A phenylalanine projects from a strand at the centre of this site, and the binder gathers its side chains around it. The target is a cyclophilin-like domain-containing protein from Microbacteriaceae, and the design is a 66-residue minibinder.

Target sequence: MTSRHTAIDIELPGMHLTGSVDHTPIASSLLALLPLTLQFTDFGAQEKIGRLPAALRISGAPRSSNAPAATIAYYQPAQSLVLYYEDVGTFPGIMPVGWLDEVTGLREITSDFTATIRRAT

Starting binder: MDKRKITWAEHVLSFALADRTGLSLNEALDVVRSGEGSPEVKAIFDEATTELFGSYEQFLEAVRAQ

Predicted structure:
Amino acid sequence: MTSRHTAIDIELPGMHLTGSVDHTPIASSLLALLPLTLQFTDFGAQEKIGRLPAALRISGAPRSSNAPAATIAYYQPAQSLVLYYEDVGTFPGIMPVGWLDEVTGLREITSDFTATIRRAT
Amino acid sequence: MDKRKITWAEHVLSFALADRTGLSLNEALDVVRSGEGSPEVKAIFDEATTELFGSYEQFLEAVRAQ
């Protein structure tokens, strides 16, 4: 039986993050793009955001969702993958796809960074 | 200086403004919160605010309600 989520690795300079991606249609469309290398920027001391090369499949995804810290989400209005490291609340266009195992390292990064996201082996 | 959580209204307008102006997201948030910017940025901010909220006053009401 396959798991209902896929473990992922996120590699960036001096740091390795781990997490999981769901198997919902939107999350599976993200998995189909992996491995990805994205440039992330910080927004508002709450989230790291990186533009995706393609839109994810959003049919059937909720129009609004809560984004507690550690959520990995698609932010549809910006065609972007988001790593939330603070609680953001419920916004239209936030579409969760998974979670990070921890966020402490992200909270400490003050500059833009390039990260590679891949399925864990 | 302003460490309040970003409201939904500020979040959506910051992304729209950054996309239309080429400002960084944090620069756009500063414009959204202050209402100040260059004439070109201010014009785009006013247009986006009207499209998304109907007026600047309605945007401010949305911020206060959150």

That phenylalanine, target Phe43, meets binder Ile6 from a loop, His11, Ser14 and Phe15 from helix 1, and Leu25, Asn26 and Leu29 from helix 2. All structures and binding effects here come from computation rather than measurement. Each trial modifies the incumbent, the best design so far.

## Trial 1: Ser14Thr

Binder Ser14 rests against target Phe43. With threonine, the design is a poorer predicted binder. The contact persists, but binder His11 loses its hydrogen bond to target Glu47, so the added methyl may disturb that neighbour.

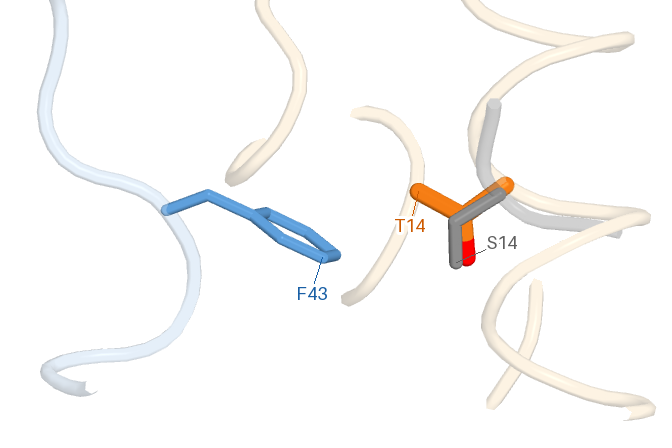
Ser14Thr beside target Phe43, with the old side chain gray, the new one orange and target residues blue. Throughout, dashed lines are the polar contacts of just the one model drawn; only those that persist from model to model count as bonds in the text.

## Trial 2: Ile6Phe

In the binder's loop, Ile6 touches target Phe43, Gly44 and Gln46. Phenylalanine is predicted to diminish binding sharply. The complex cannot be modelled reliably, so poor accommodation of the ring is only a guess.

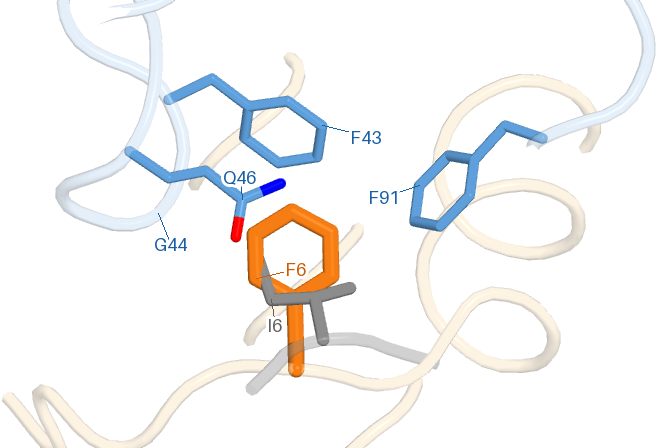
Ile6Phe with target Phe43, Gly44, Gln46 and Phe91.

## Trial 3: His11Arg + Ser38Ala

Binder His11 contacts target Phe43, Tyr75 and Phe91 and hydrogen-bonds to Glu47 and Tyr75, while binder Ser38, in a loop, makes no lasting contact. The pair is predicted to be neutral and is not kept. Arginine forms a salt bridge with Glu47 but loses Phe91 and the bond to Tyr75, perhaps an even trade.

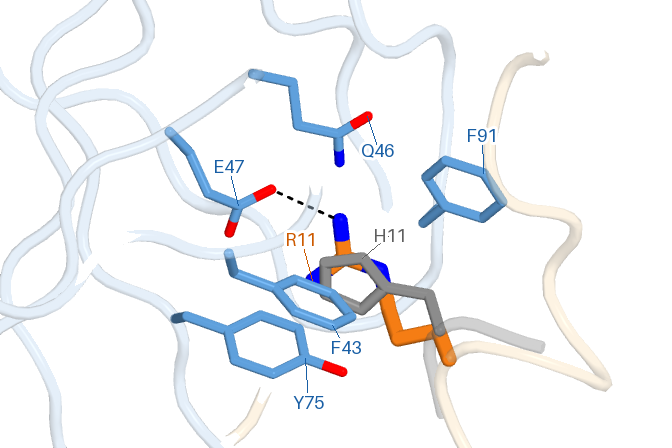
His11Arg among target Phe43, Glu47, Tyr75 and Phe91.

## Trial 4: Phe15Leu + Leu25Ile

Binder Phe15 spans target Phe43, Ile49, Tyr75 and Ala78, and binder Leu25 touches Phe43. This variant comes out behind in the prediction. Ile25 adds target Thr41, but Leu15 loses Ile49 and Ala78. Thinner hydrophobic packing is a plausible cause, though either replacement could contribute.

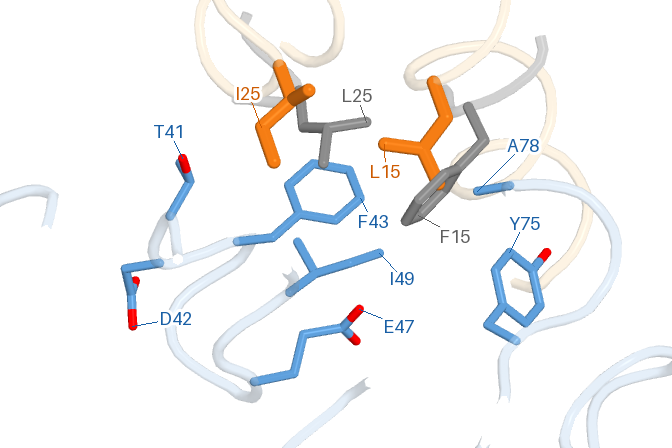
Phe15Leu + Leu25Ile with target Thr41, Phe43, Ile49, Tyr75 and Ala78.

## Trial 5: His11Arg + Phe15Tyr

Binder His11 and Phe15, a helical turn apart, share target Phe43 and Tyr75. Predicted affinity is lower with both replaced, and the binder's placement becomes uncertain. Since arginine was tolerated earlier, suspicion falls on the new hydroxyl entering a largely nonpolar patch.

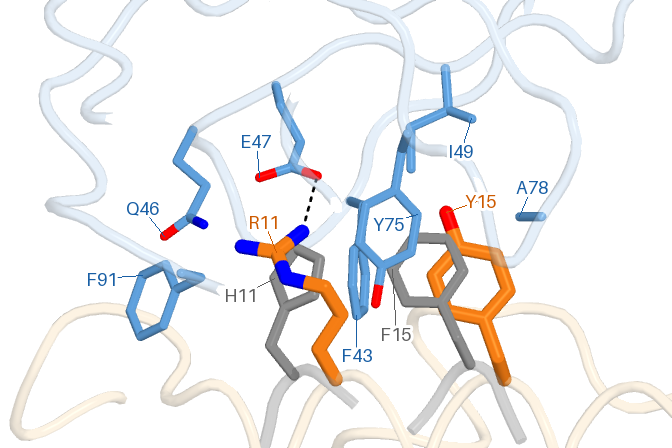
His11Arg + Phe15Tyr near target Phe43, Glu47, Ile49 and Tyr75.

## Trial 6: Trp8Phe

Early in binder helix 1, Trp8 lies against target Phe91 and Pro92. The replacement is predicted to be deleterious. Phenylalanine retains only Phe91, suggesting that it takes the larger indole to cover both.

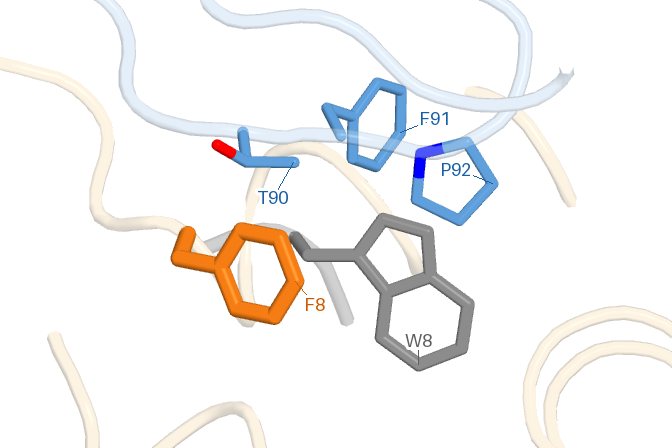
Trp8Phe beside target Thr90, Phe91 and Pro92.

## Trial 7: Ile6Gln

Glutamine replaces the binder isoleucine that meets target Phe43, Gly44 and Gln46. The result is a poorer predicted binder. Only the Phe43 contact survives; a flexible polar chain probably fits here less well than a compact hydrophobic one.

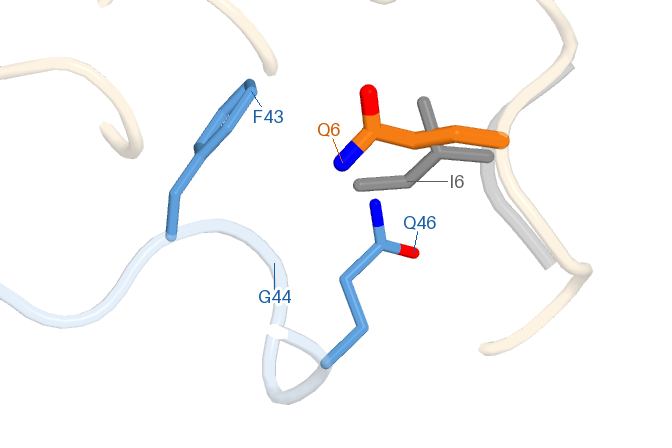
Ile6Gln with target Phe43, Gly44 and Gln46.

## Trial 8: His11Tyr

Binder His11 sits among target Phe43, Tyr75 and Phe91, hydrogen-bonded to Glu47 and Tyr75. Tyrosine is predicted to boost binding, and this design becomes the incumbent. Tyr11 keeps all three aromatic neighbours, lies against Glu47, and hydrogen-bonds to target Glu47 and Tyr84. Its length seems to deliver a hydroxyl to those partners without sacrificing ring packing.

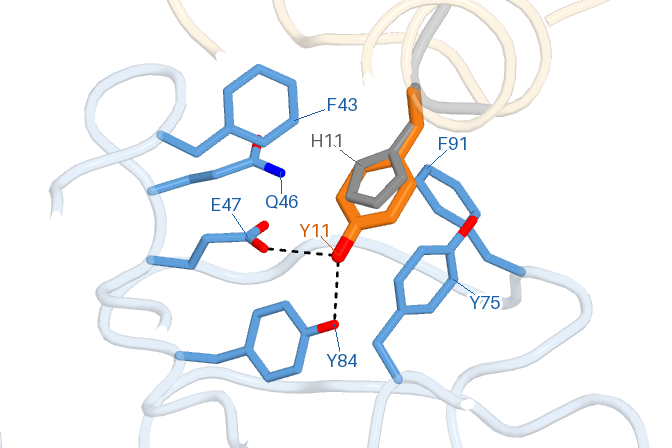
His11Tyr among target Phe43, Glu47, Tyr75, Tyr84 and Phe91.

## Trial 9: Val12Ser + Ser14Thr

On binder helix 1, Val12 grazes target Tyr75 and Ser14 contacts target Phe43. The pair comes out ahead in the prediction and is carried forward. Both positions keep their partners, while binder Ile6 loses target Gln46, so the contacts do not explain the gain. Ser12 may be responsible, or Thr14 may suit Tyr11 better than it suited histidine.

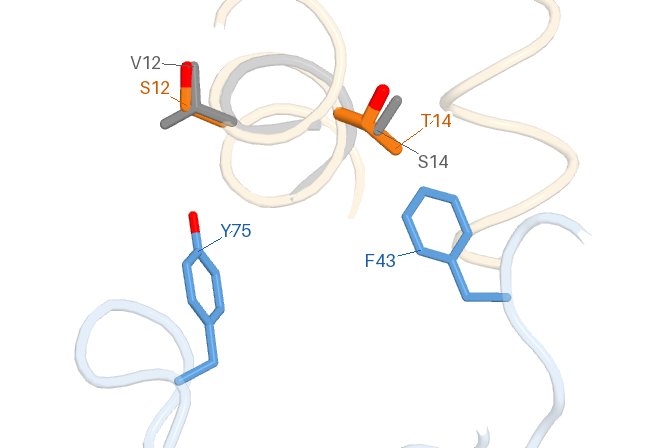
Val12Ser + Ser14Thr with target Phe43 and Tyr75.

## Trial 10: Asn26Arg + Leu29Val

Binder Asn26 and Leu29 both touch target Phe43, and Asn26 hydrogen-bonds to the backbone of target Asp42 and Gly44. Predicted affinity is far lower for this variant, and no dependable docking emerges. Arginine probably cannot reproduce the short amide's backbone bonds, although the smaller valine may also matter.

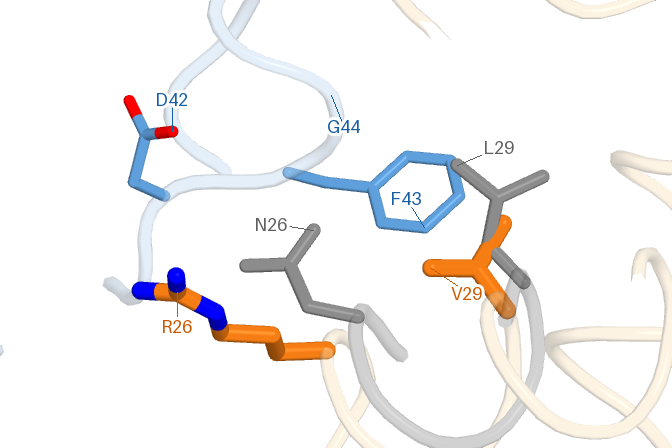
Asn26Arg + Leu29Val beside target Asp42, Phe43 and Gly44.

## Trial 11: Ala9Pro

Binder Ala9, near the start of helix 1, has no persistent contact with the target. Proline gives a better predicted binder and joins the incumbent. It makes no steady contact either. Proline often suits a helix's first turn, so it may help set the local backbone.

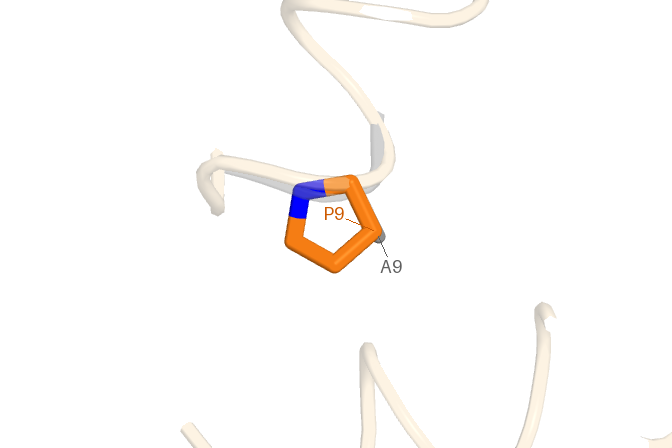
Ala9Pro, with no target residue close enough to draw.

## Trial 12: Phe15Trp

Binder Phe15 covers target Phe43, Ile49, Tyr75 and Ala78. Enlarging it is predicted to be strongly deleterious. Tryptophan reaches target Ser80, and binder Asp19 gains a salt bridge to target Arg51, but the ring leaves Phe43. The new contacts apparently cannot make up for the central one.

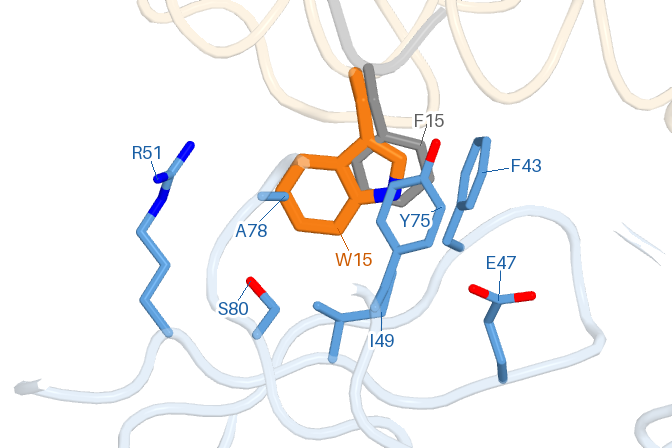
Phe15Trp with target Phe43, Ile49, Arg51, Tyr75, Ala78 and Ser80.

## Trial 13: Phe15Leu

The same binder ring, on the patch beside target Phe43, now becomes leucine with no accompanying replacement. The design falls far behind in the prediction. Leu15 misses target Ala78, binder Tyr11 loses its bond to target Tyr84, and binder Asn26 loses target Asp42 and Phe43. Underfilling this spot seems to loosen both helices' hold.

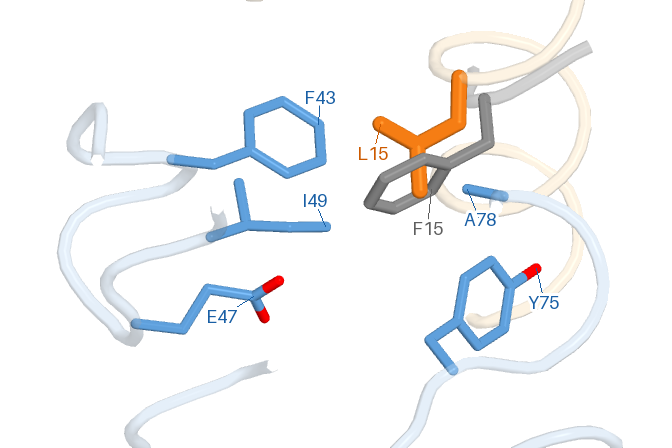
Phe15Leu among target Phe43, Ile49, Tyr75 and Ala78.

## Trial 14: Leu29His

From binder helix 2, Leu29 leans on target Phe43. Histidine is predicted to diminish binding. It still reaches the ring, but its polar imidazole is probably a less suitable partner than leucine's hydrocarbon.

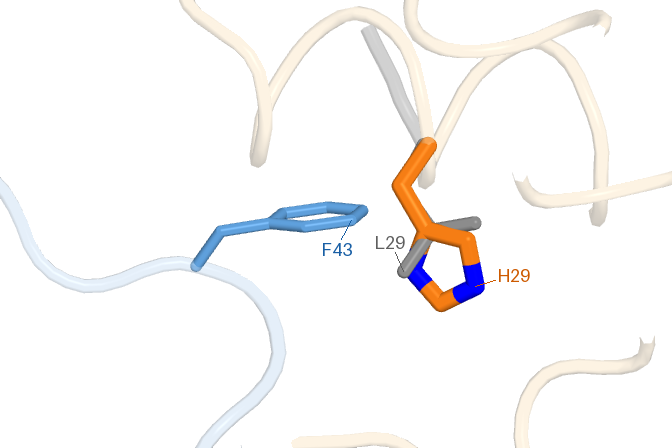
Leu29His beside target Phe43.

## Trial 15: Tyr11Phe

This replacement removes the hydroxyl through which binder Tyr11 bonds to target Glu47 and Tyr84. The variant is a far poorer predicted binder. Its position on the target is too uncertain to read contacts from, but the result suggests that those hydrogen bonds matter greatly.

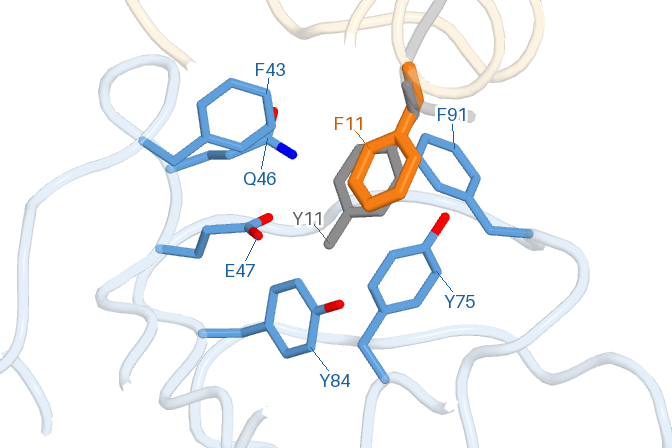
Tyr11Phe with target Phe43, Glu47, Tyr75, Tyr84 and Phe91.

## Trial 16: Leu25Tyr

Binder Leu25 touches only target Phe43. Tyrosine comes out level in the prediction, so leucine stays. The ring keeps Phe43 and adds target Thr41 and Ile49, apparently without net benefit.

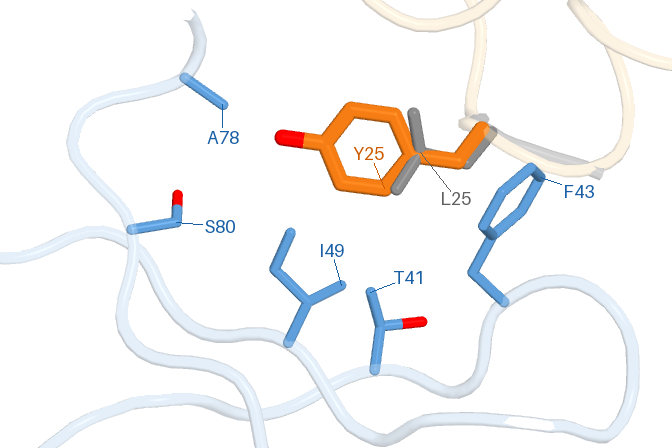
Leu25Tyr near target Thr41, Phe43 and Ile49.

## Trial 17: Leu25Val

Valine shortens the binder side chain at position 25, next to target Phe43. Predicted affinity is lower. The contact remains, so the cause may be looser packing or valine's weaker preference for helices.

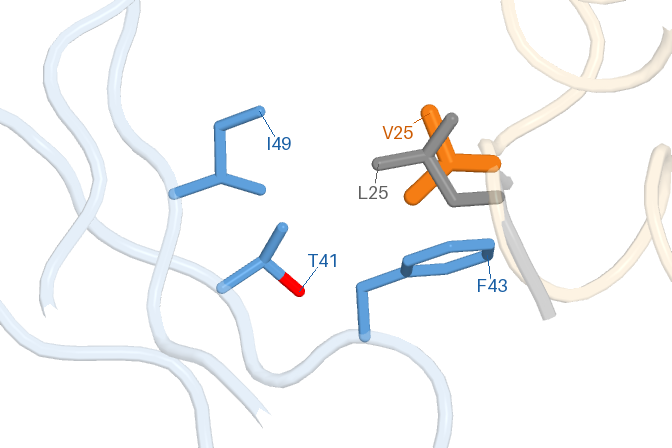
Leu25Val with target Thr41, Phe43 and Ile49.

## The final design

The best design is the incumbent from trial 11, carrying Ala9Pro + His11Tyr + Val12Ser + Ser14Thr. It is a far better predicted binder than the start, with a confidently modelled interface.

Final binder: MDKRKITWPEYSLTFALADRTGLSLNEALDVVRSGEGSPEVKAIFDEATTELFGSYEQFLEAVRAQ

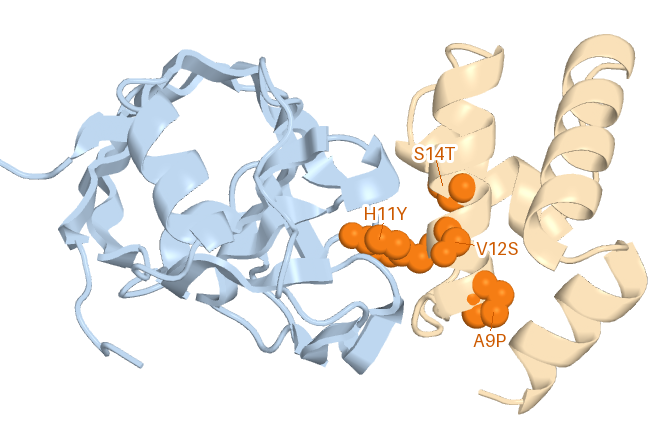
The final complex, with the target pale blue, the binder pale orange and side chains that differ from the start as orange spheres.

## What this target wants

The predictions favor a binder that encloses target Phe43 in closely fitted, mostly nonpolar side chains. Binder position 15 prefers phenylalanine, which also covers target Ile49, Tyr75 and Ala78. Position 11 prefers tyrosine, with its ring among the target's aromatics and its hydroxyl reaching Glu47 and Tyr84.

Around these, the predictions favor binder Ile6 and Leu29 against Phe43, Trp8 across target Phe91 and Pro92, and leucine or tyrosine at position 25. Binder Asn26 looks worth keeping for its bonds to the target backbone, though it was replaced only as part of a pair. Binder Pro9 helps without direct contact, and Ser12 and Thr14 are supported only together, alongside Tyr11.

In the binder, the predictions argue against leucine or tryptophan at 15, removing the hydroxyl at 11, shrinking 8 or 25, phenylalanine or glutamine at 6, and histidine at 29. They favor a close fit around target Phe43 over extra contacts at the rim.